# Designing a nanobody against a Paracoccus phasin

The target was a phasin family protein from Paracoccus, possibly a single domain of it. Phasins coat the polymer storage granules of bacteria.

Target sequence: MVTIRNKMAQLARLAQLKSDLELKRFAAFSTNVEAARQRIEACEEAVARCYASAAPMTLAEARVASAQAGEMSRNAERGRRELQMMLPRFELARQRAAKEFGRANVLESLSGQWDRK

Starting binder, a 125-residue nanobody: QVQLVESGGGSVQAGGSLRLSCAASGQTLRSLPIGWFRQAPGKEREGVAALIAREGFTYYADSVKGRFTVSLDNAKNTVYLQMNSLKPEDTALYYCAAGSRFTGAALRPESYDYWGQGTQVTVSA

This is the structural model for those sequences.
């Protein structure tokens, strides 16, 4: 009984450490993906602002607005392609973290049941 | 520093439903591990449900799996516990908790740094 309980407690602690590590790794990916999405949204909003005037533009103003909208639109497109390239690694990191989180909590639950018995 | 206030408790007959709310101030709950706990008279505080909202991970105690659902409203900075098919053994003081670090022991009270004062749920037969 003591040897089995010690083994269960040790396995639960190791699983917690693995889970914490994988959660931290995935959280870093999540932060990067979220930042990339926010940059894309900012570019899209900037495009919308280029044409949001209520008053007529001069020809020079229209040329500047068109150039700015073009640059922001290209930046948004580049950002979307970069985000798509991140997604496979992001999904793998998510799956790994989910597996270790579930495993750690199951082992913790089992360890607690042994202590109460 | 995070302050948590639970609400939504009350009395209900077995088979009924309640939704508990936990409103937070001081920090967003989206970035924190969140747990729901309960304590019946004369018993130890036990973990019920956990949420890591940004990552979309949940974990439930076996006794409530399939009946309880935890969720977060980011705009209101409020976490909910939807409790369906309630049983008399669900009667307890329910607590909301938030941590400052991620951990695989999501249903252990020691994993959490901030606690609400609790809201009472009473389920009659």
């Amino acid at each position: 009984m003591v040897t089995i309980r010690n083994k269960m407690a040790q396995l639960a602690r190791l699983a917690q450490l693995k889970s914490d590590l994988e959660l931290k790794r995935f959280a870093a990916f999540s932060t990067n993906v979220e930042a990339a999405r926010q940059r894309i949204e900012a570019c899209e909003e900037a495009v919308a602002r280029c044409y949001a005037s209520a008053a007529p533009m001069t020809l020079a103003e229209a040329r500047v607005a068109s150039a700015q909208a073009g640059e922001m639109s290209r930046n948004a497109e580049r950002g979307r392609r970069e985000l798509q390239m991140m997604l496979p690694r992001f999904e793998l990191a998510r799956q790994r973290a989910a597996k270790e989180f579930g495993r750690a909590n199951v082992l913790e639950s089992l360890s607690g049941q042994w202590d109460r018995k | 520093q995070v302050q948590l206030v639970e609400s939504g408790g009350g009395s209900v007959q077995a088979g009924g439903s309640l939704r508990l709310s936990c409103a937070a101030s001081g920090q967003t709950l989206r970035s924190l591990p969140i747990g729901w706990f309960r304590q019946a008279p004369g018993k130890e505080r036990e973990g019920v449900a956990a949420l890591i909202a940004r990552e979309g991970f949940t974990y439930y105690a076996d006794s409530v799996k399939g009946r309880f659902t935890v969720s977060l409203d980011n705009a209101k900075n409020t976490v909910y516990l939807q409790m369906n098919s309630l049983k008399p053994e669900d009667t307890a003081l329910y607590y909301c908790a938030a941590g400052s670090r991620f951990t695989g022991a999501a249903l252990r009270p020691e994993s959490y740094d901030y606690w609400g004062q609790g809201t009472q749920v009473t389920v009659s037969a």

The site lay on helices, roughly between target Gln16 and Glu34 and between Arg94 and Arg116. Numbering is sequential along each chain and follows no antibody scheme. All structures and binding outcomes here were computed, not measured. Each mutant was made from, and compared with, the reference: the best design up to that point.

## 1. E55Y

Binder Glu55, in CDR2, lay against target Phe26. This acidic-to-aromatic mutation was predicted to strengthen binding, and it entered the reference.

Tyr55 touched both Phe26 and Ala27 of the target, a nonpolar surface that probably suited a ring better than a carboxylate. Elsewhere, binder Thr103 and the backbones of Gly104 and Ala105 gained hydrogen bonds to target Gln16, while binder Tyr59 left target Phe101.

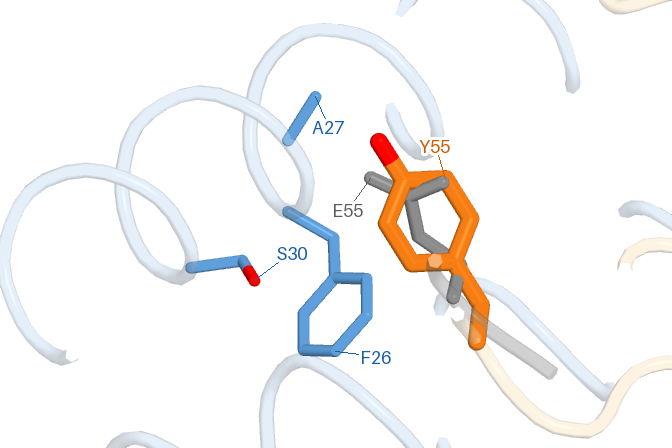
E55Y beside target Phe26, Ala27 and Ser30, with the old side chain gray, the new one orange and target residues blue. These views use one predicted model apiece and draw its polar contacts as dashes; only those that persist from model to model count as bonds in the text.

## 2. Y59H+L107F

Binder Tyr59 rested on target Asn105 and Val106, while Leu107 in CDR3 only grazed Asn105. In this binder, Y59H+L107F left predicted binding about the same, and the reference stood.

His59 kept the Asn105 contact but lost Val106, and Phe107 remained peripheral. Both positions seemed tolerant, although opposing effects could have cancelled.

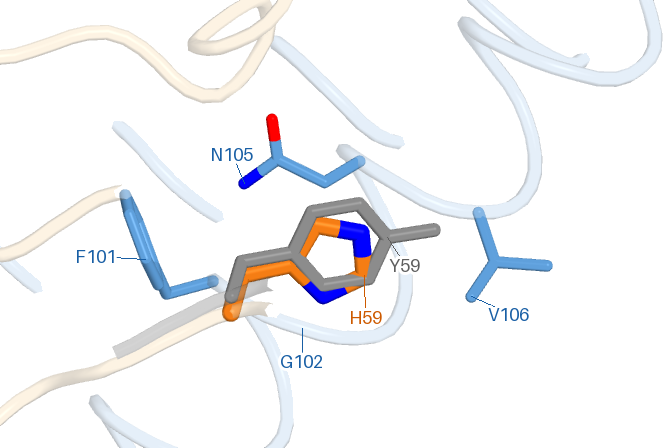
Y59H with target Phe101, Gly102, Asn105 and Val106.

## 3. G104P

Binder Gly104, in CDR3, hydrogen-bonded through its backbone to target Gln16 and Asn105, including the backbone of Asn105. Due to G104P, the modelled interaction was severely undermined, and the mutation was dropped.

No reliable complex emerged. Proline lacks an amide hydrogen and restricts backbone angles, so it may have disturbed a loop that bound through its main chain.

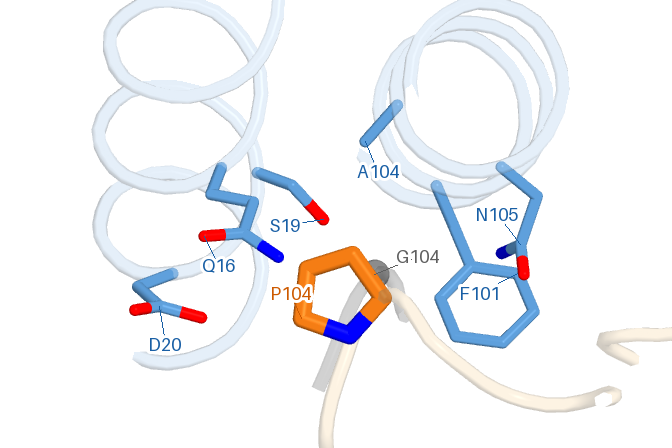
G104P with target Gln16, Ser19, Asp20, Phe101, Ala104 and Asn105.

## 4. I52T+F57W

In CDR2, binder Ile52 touched target Phe101, and Phe57 nestled among target Leu23, Phe26, Ala97, Ala98 and Phe101. The double mutation was predicted to weaken binding greatly and was discarded.

The binder could not be placed with confidence. Threonine may have been too polar for this hydrophobic patch, or tryptophan too bulky; the pair did not separate the two.

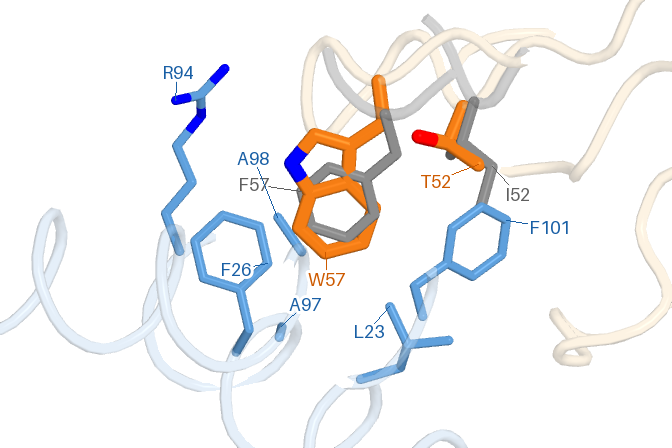
I52T+F57W with target Leu23, Phe26, Arg94, Ala97, Ala98 and Phe101.

## 5. A105H+R108D

Binder Ala105 touched target Glu108 and made a backbone hydrogen bond to target Gln16. Binder Arg108 formed a salt bridge with the same glutamate. A105H+R108D sharply reduced computed binding, so the reference was retained.

There was no dependable structure to inspect. Aspartate would replace charge attraction with repulsion, and histidine might crowd the loop, so either could have been responsible.

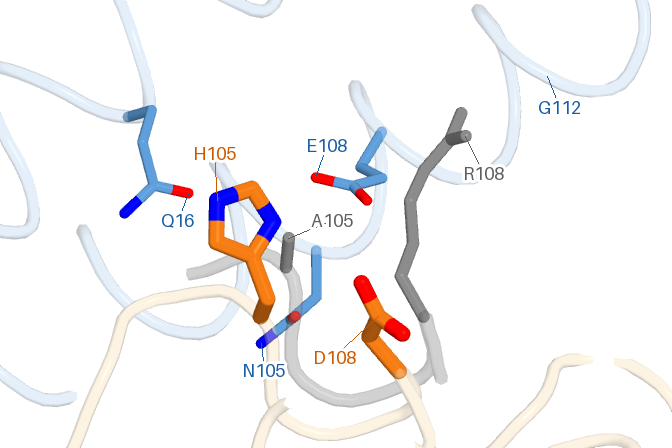
A105H+R108D with target Gln16, Asn105, Glu108 and Gly112.

## 6. A105Q

This mutant changed only binder Ala105, the residue contacting target Gln16 and Glu108. With A105Q, the predicted interaction was weakened, and alanine stayed.

Gln105 gained a hydrogen bond to target Glu108 but lost the backbone bond to Gln16. A small side chain may have let the loop sit closer, which the new bond apparently could not compensate for.

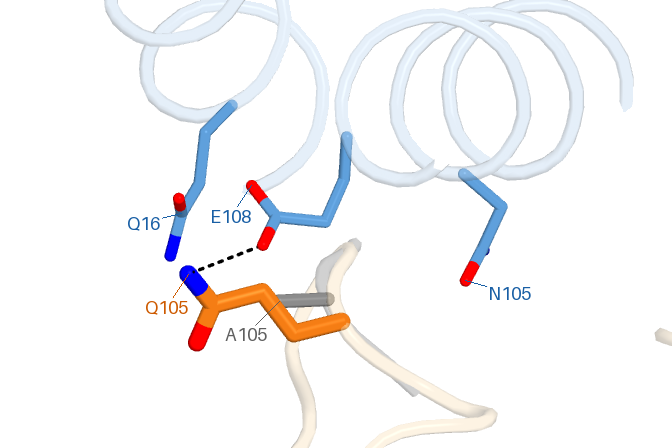
A105Q with target Gln16, Asn105 and Glu108.

## 7. Y55L+F57I

Binder Tyr55 covered target Phe26 and Ala27, and Phe57 occupied the neighbouring hydrophobic patch between target Leu23 and Phe101. Replacing both rings with aliphatic side chains was predicted to weaken binding drastically, and the pair was not kept.

No credible binding arrangement was found. Both residues remained nonpolar, which suggested that shape mattered too, but this mutant alone could not show at which position.

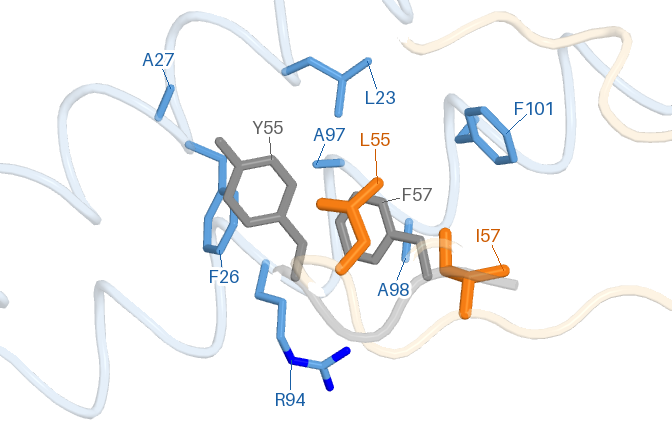
Y55L+F57I with target Leu23, Phe26, Ala27, Arg94, Ala97, Ala98 and Phe101.

## 8. Y55D

Binder Tyr55, still against target Phe26 and Ala27, became aspartate. In this binder, Y55D lowered predicted binding, and tyrosine remained.

Asp55 reached only Phe26, like the original glutamate. Both acids fared worse than tyrosine, suggesting that this surface preferred nonpolar cover to negative charge.

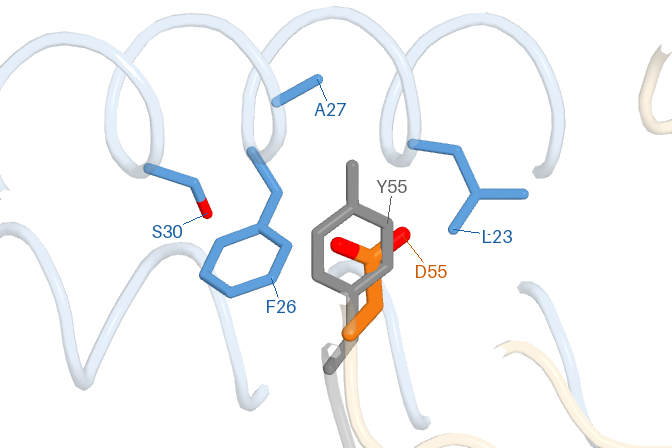
Y55D with target Leu23, Phe26, Ala27 and Ser30.

## 9. R101I+L107K

In CDR3, binder Arg101 had no persistent target contact, and Leu107 merely brushed target Asn105. Due to R101I+L107K, the computed interaction was badly undermined, and both mutations were dropped.

The complex could not be modelled reliably, and the old contacts did not explain why. One or both residues may have helped to shape the loop.

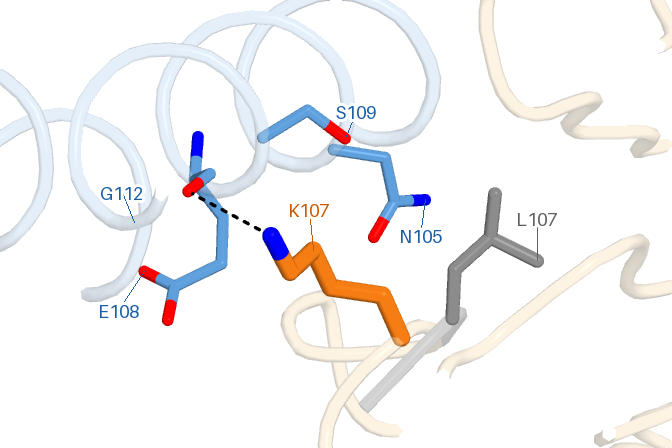
L107K with target Asn105, Glu108, Ser109 and Gly112.

## 10. T103G

Binder Thr103 hydrogen-bonded to target Gln16. Removing this CDR3 side chain was predicted to weaken binding, so threonine was kept.

Gly103 only skimmed target Asp20, Phe101 and Asn105. Binder Gly104 also lost its bonds to target Asn105, and binder Ala105 its bond to Gln16. Threonine probably steadied the neighbouring backbone as well as making its own bond.

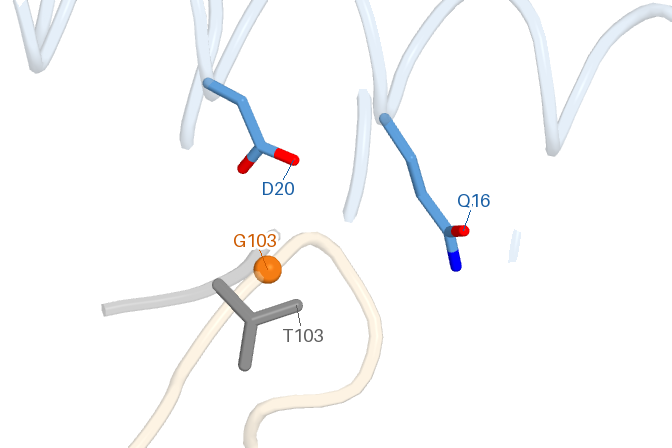
T103G with target Gln16 and Asp20.

## 11. P33A

Binder Pro33, in CDR1, made no lasting contact with the target. In this binder, P33A boosted predicted binding, and it joined tyrosine at position 55 in the reference.

Ala33 made no lasting contact either, so the contacts offered no explanation. Removing proline's constraint may have let nearby loops settle differently.

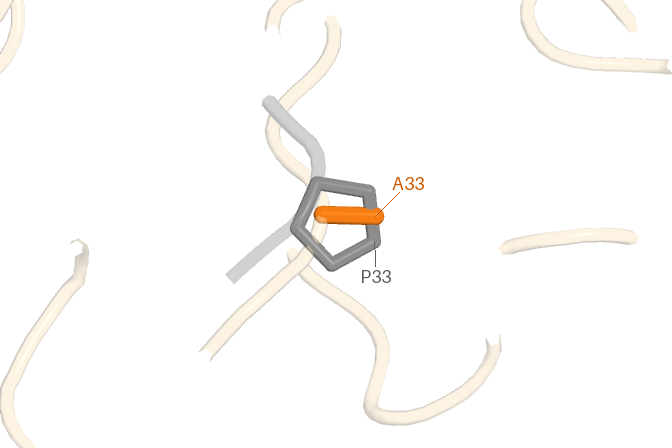
P33A, with no target residue close enough to be drawn.

## 12. G104P

G104P was tried again, now alongside binder Ala33. Gly104 still made backbone hydrogen bonds to target Gln16 and Asn105. The modelled interaction was undermined, though less severely than before, and glycine stayed.

Pro104 leaned on target Gln16 and Ala104 and kept one backbone bond to Asn105. However, binder Ala105 lost its bond to Gln16, and binder Ala106 left target Phe101. In both backgrounds, proline seemed to fit this loop less well than glycine.

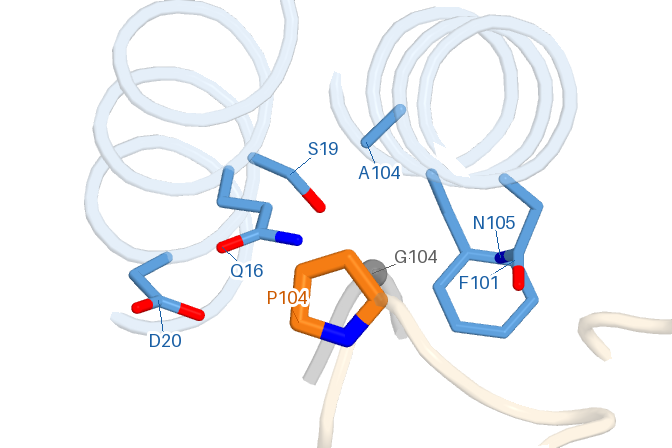
G104P in the Ala33 binder, with target Gln16, Ser19, Asp20, Phe101, Ala104 and Asn105.

## 13. I52L+Y55L

Binder Ile52 touched target Phe101, and Tyr55 lay on target Phe26 and Ala27. This pair of CDR2 mutations was predicted to strengthen binding, and the mutant became the reference.

Leu52 reached target Leu23 as well as Phe101, and Leu55 preserved tyrosine's contacts. Binder Arg54 gained hydrogen bonds to target Thr31 and the Ala27 backbone, and binder Tyr59 regained target Phe101. Binder Gly104 gave up its bonds to Gln16 and the Asn105 backbone.

The leucines probably seated CDR2 more snugly, though neither could be credited alone. Position 55 evidently needed no ring here, which cast suspicion on F57I in mutant 7, albeit in a different background.

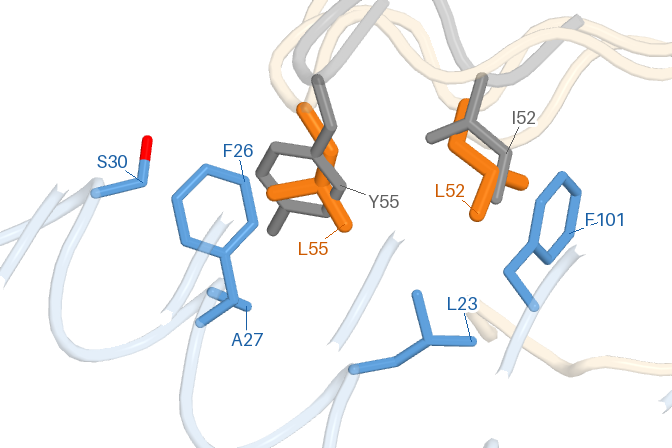
I52L+Y55L with target Leu23, Phe26, Ala27, Ser30 and Phe101.

## 14. F57W+A105L

Binder Phe57 contacted target Leu23, Phe26, Arg94, Ala97, Ala98 and Phe101, while the Ala105 backbone bonded to target Gln16. In this binder, F57W+A105L greatly reduced predicted binding, and the reference was unchanged.

The binder shifted. Trp57 lay on target Ala98, Phe101, Gly102 and Asn105, and Leu105 on target Gln16, Ala104, Asn105 and Glu108. Binder Leu55 moved to target Arg94 and Ala98, and binder Asp62 bonded to target Gln113. Binder Leu52 lost target Leu23, and Arg54 lost its hydrogen bonds. Extra bulk at either position may have pushed CDR2 out of place.

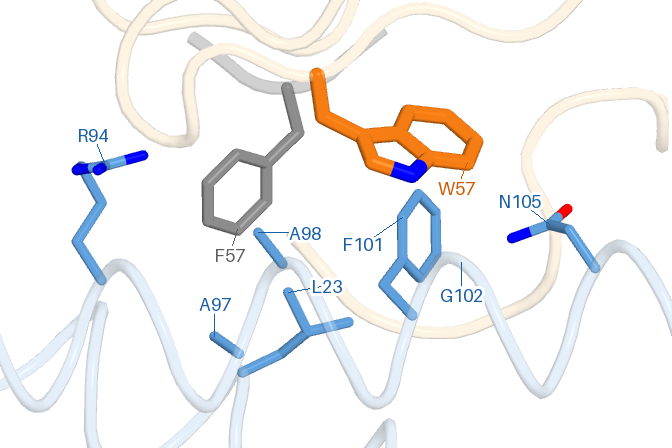
F57W with target Leu23, Arg94, Ala97, Ala98, Phe101, Gly102 and Asn105.

## 15. F102V

Binder Phe102, in CDR3, lightly touched target Asp20, Leu23 and Ala27. Due to F102V, the predicted interaction was weakened, and phenylalanine was retained.

Val102 still grazed Asp20 and Leu23 but missed Ala27. Such faint contacts explained little, though the ring may have filled space or supported the loop.

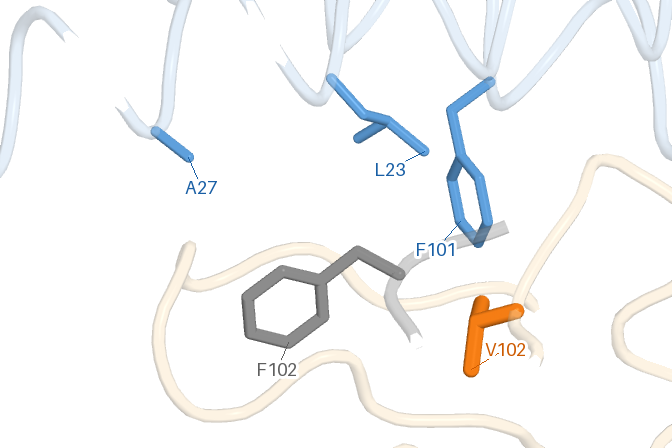
F102V with target Leu23, Ala27 and Phe101.

## What the predictions favored

The best design was mutant 13, carrying P33A+I52L+E55L relative to the start. Its predicted binding was far better than the starting binder's, with moderate confidence in the interface.

Final sequence: QVQLVESGGGSVQAGGSLRLSCAASGQTLRSLAIGWFRQAPGKEREGVAALLARLGFTYYADSVKGRFTVSLDNAKNTVYLQMNSLKPEDTALYYCAAGSRFTGAALRPESYDYWGQGTQVTVSA

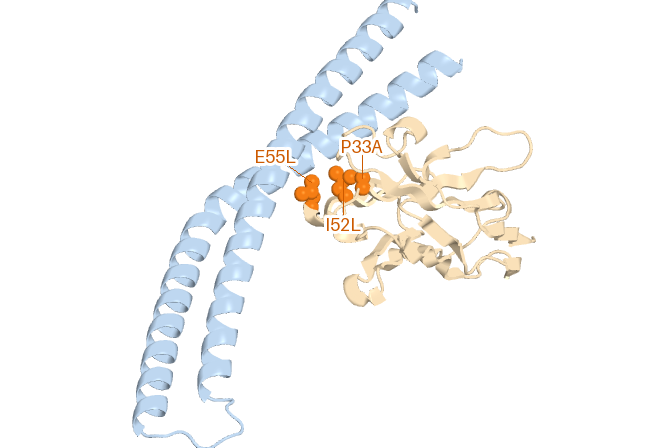
The final complex, with the target pale blue, the binder pale orange and side chains differing from the start as orange spheres.

The predictions favored nonpolar CDR2 side chains over target Leu23, Phe26, Ala27 and Phe101. Binder Phe57 sat at the center, flanked by leucines at 52 and 55, with Tyr59 alongside. Every mutant that replaced Phe57 fared far worse, although each carried a second mutation.

In CDR3, they favored threonine at 103, glycine at 104 and alanine at 105, which with the Ala106 backbone hydrogen-bonded to target Gln16, Asp20 and Asn105. Phenylalanine was preferred at binder position 102 and alanine at 33, despite little direct contact.

Polar contacts completed the modelled interface: binder Arg54 bonded to target Ala27 and Thr31, and salt bridges joined binder Arg30, Glu44 and Arg108 to target Glu34, Arg116 and Glu108, respectively. None of these was tested alone.

The predictions argued against acids at binder position 55, glycine at 103, proline at 104 and larger side chains at 105. On the evidence of double mutants only, they also discouraged reversing the charge at 108 and combining R101I with L107K.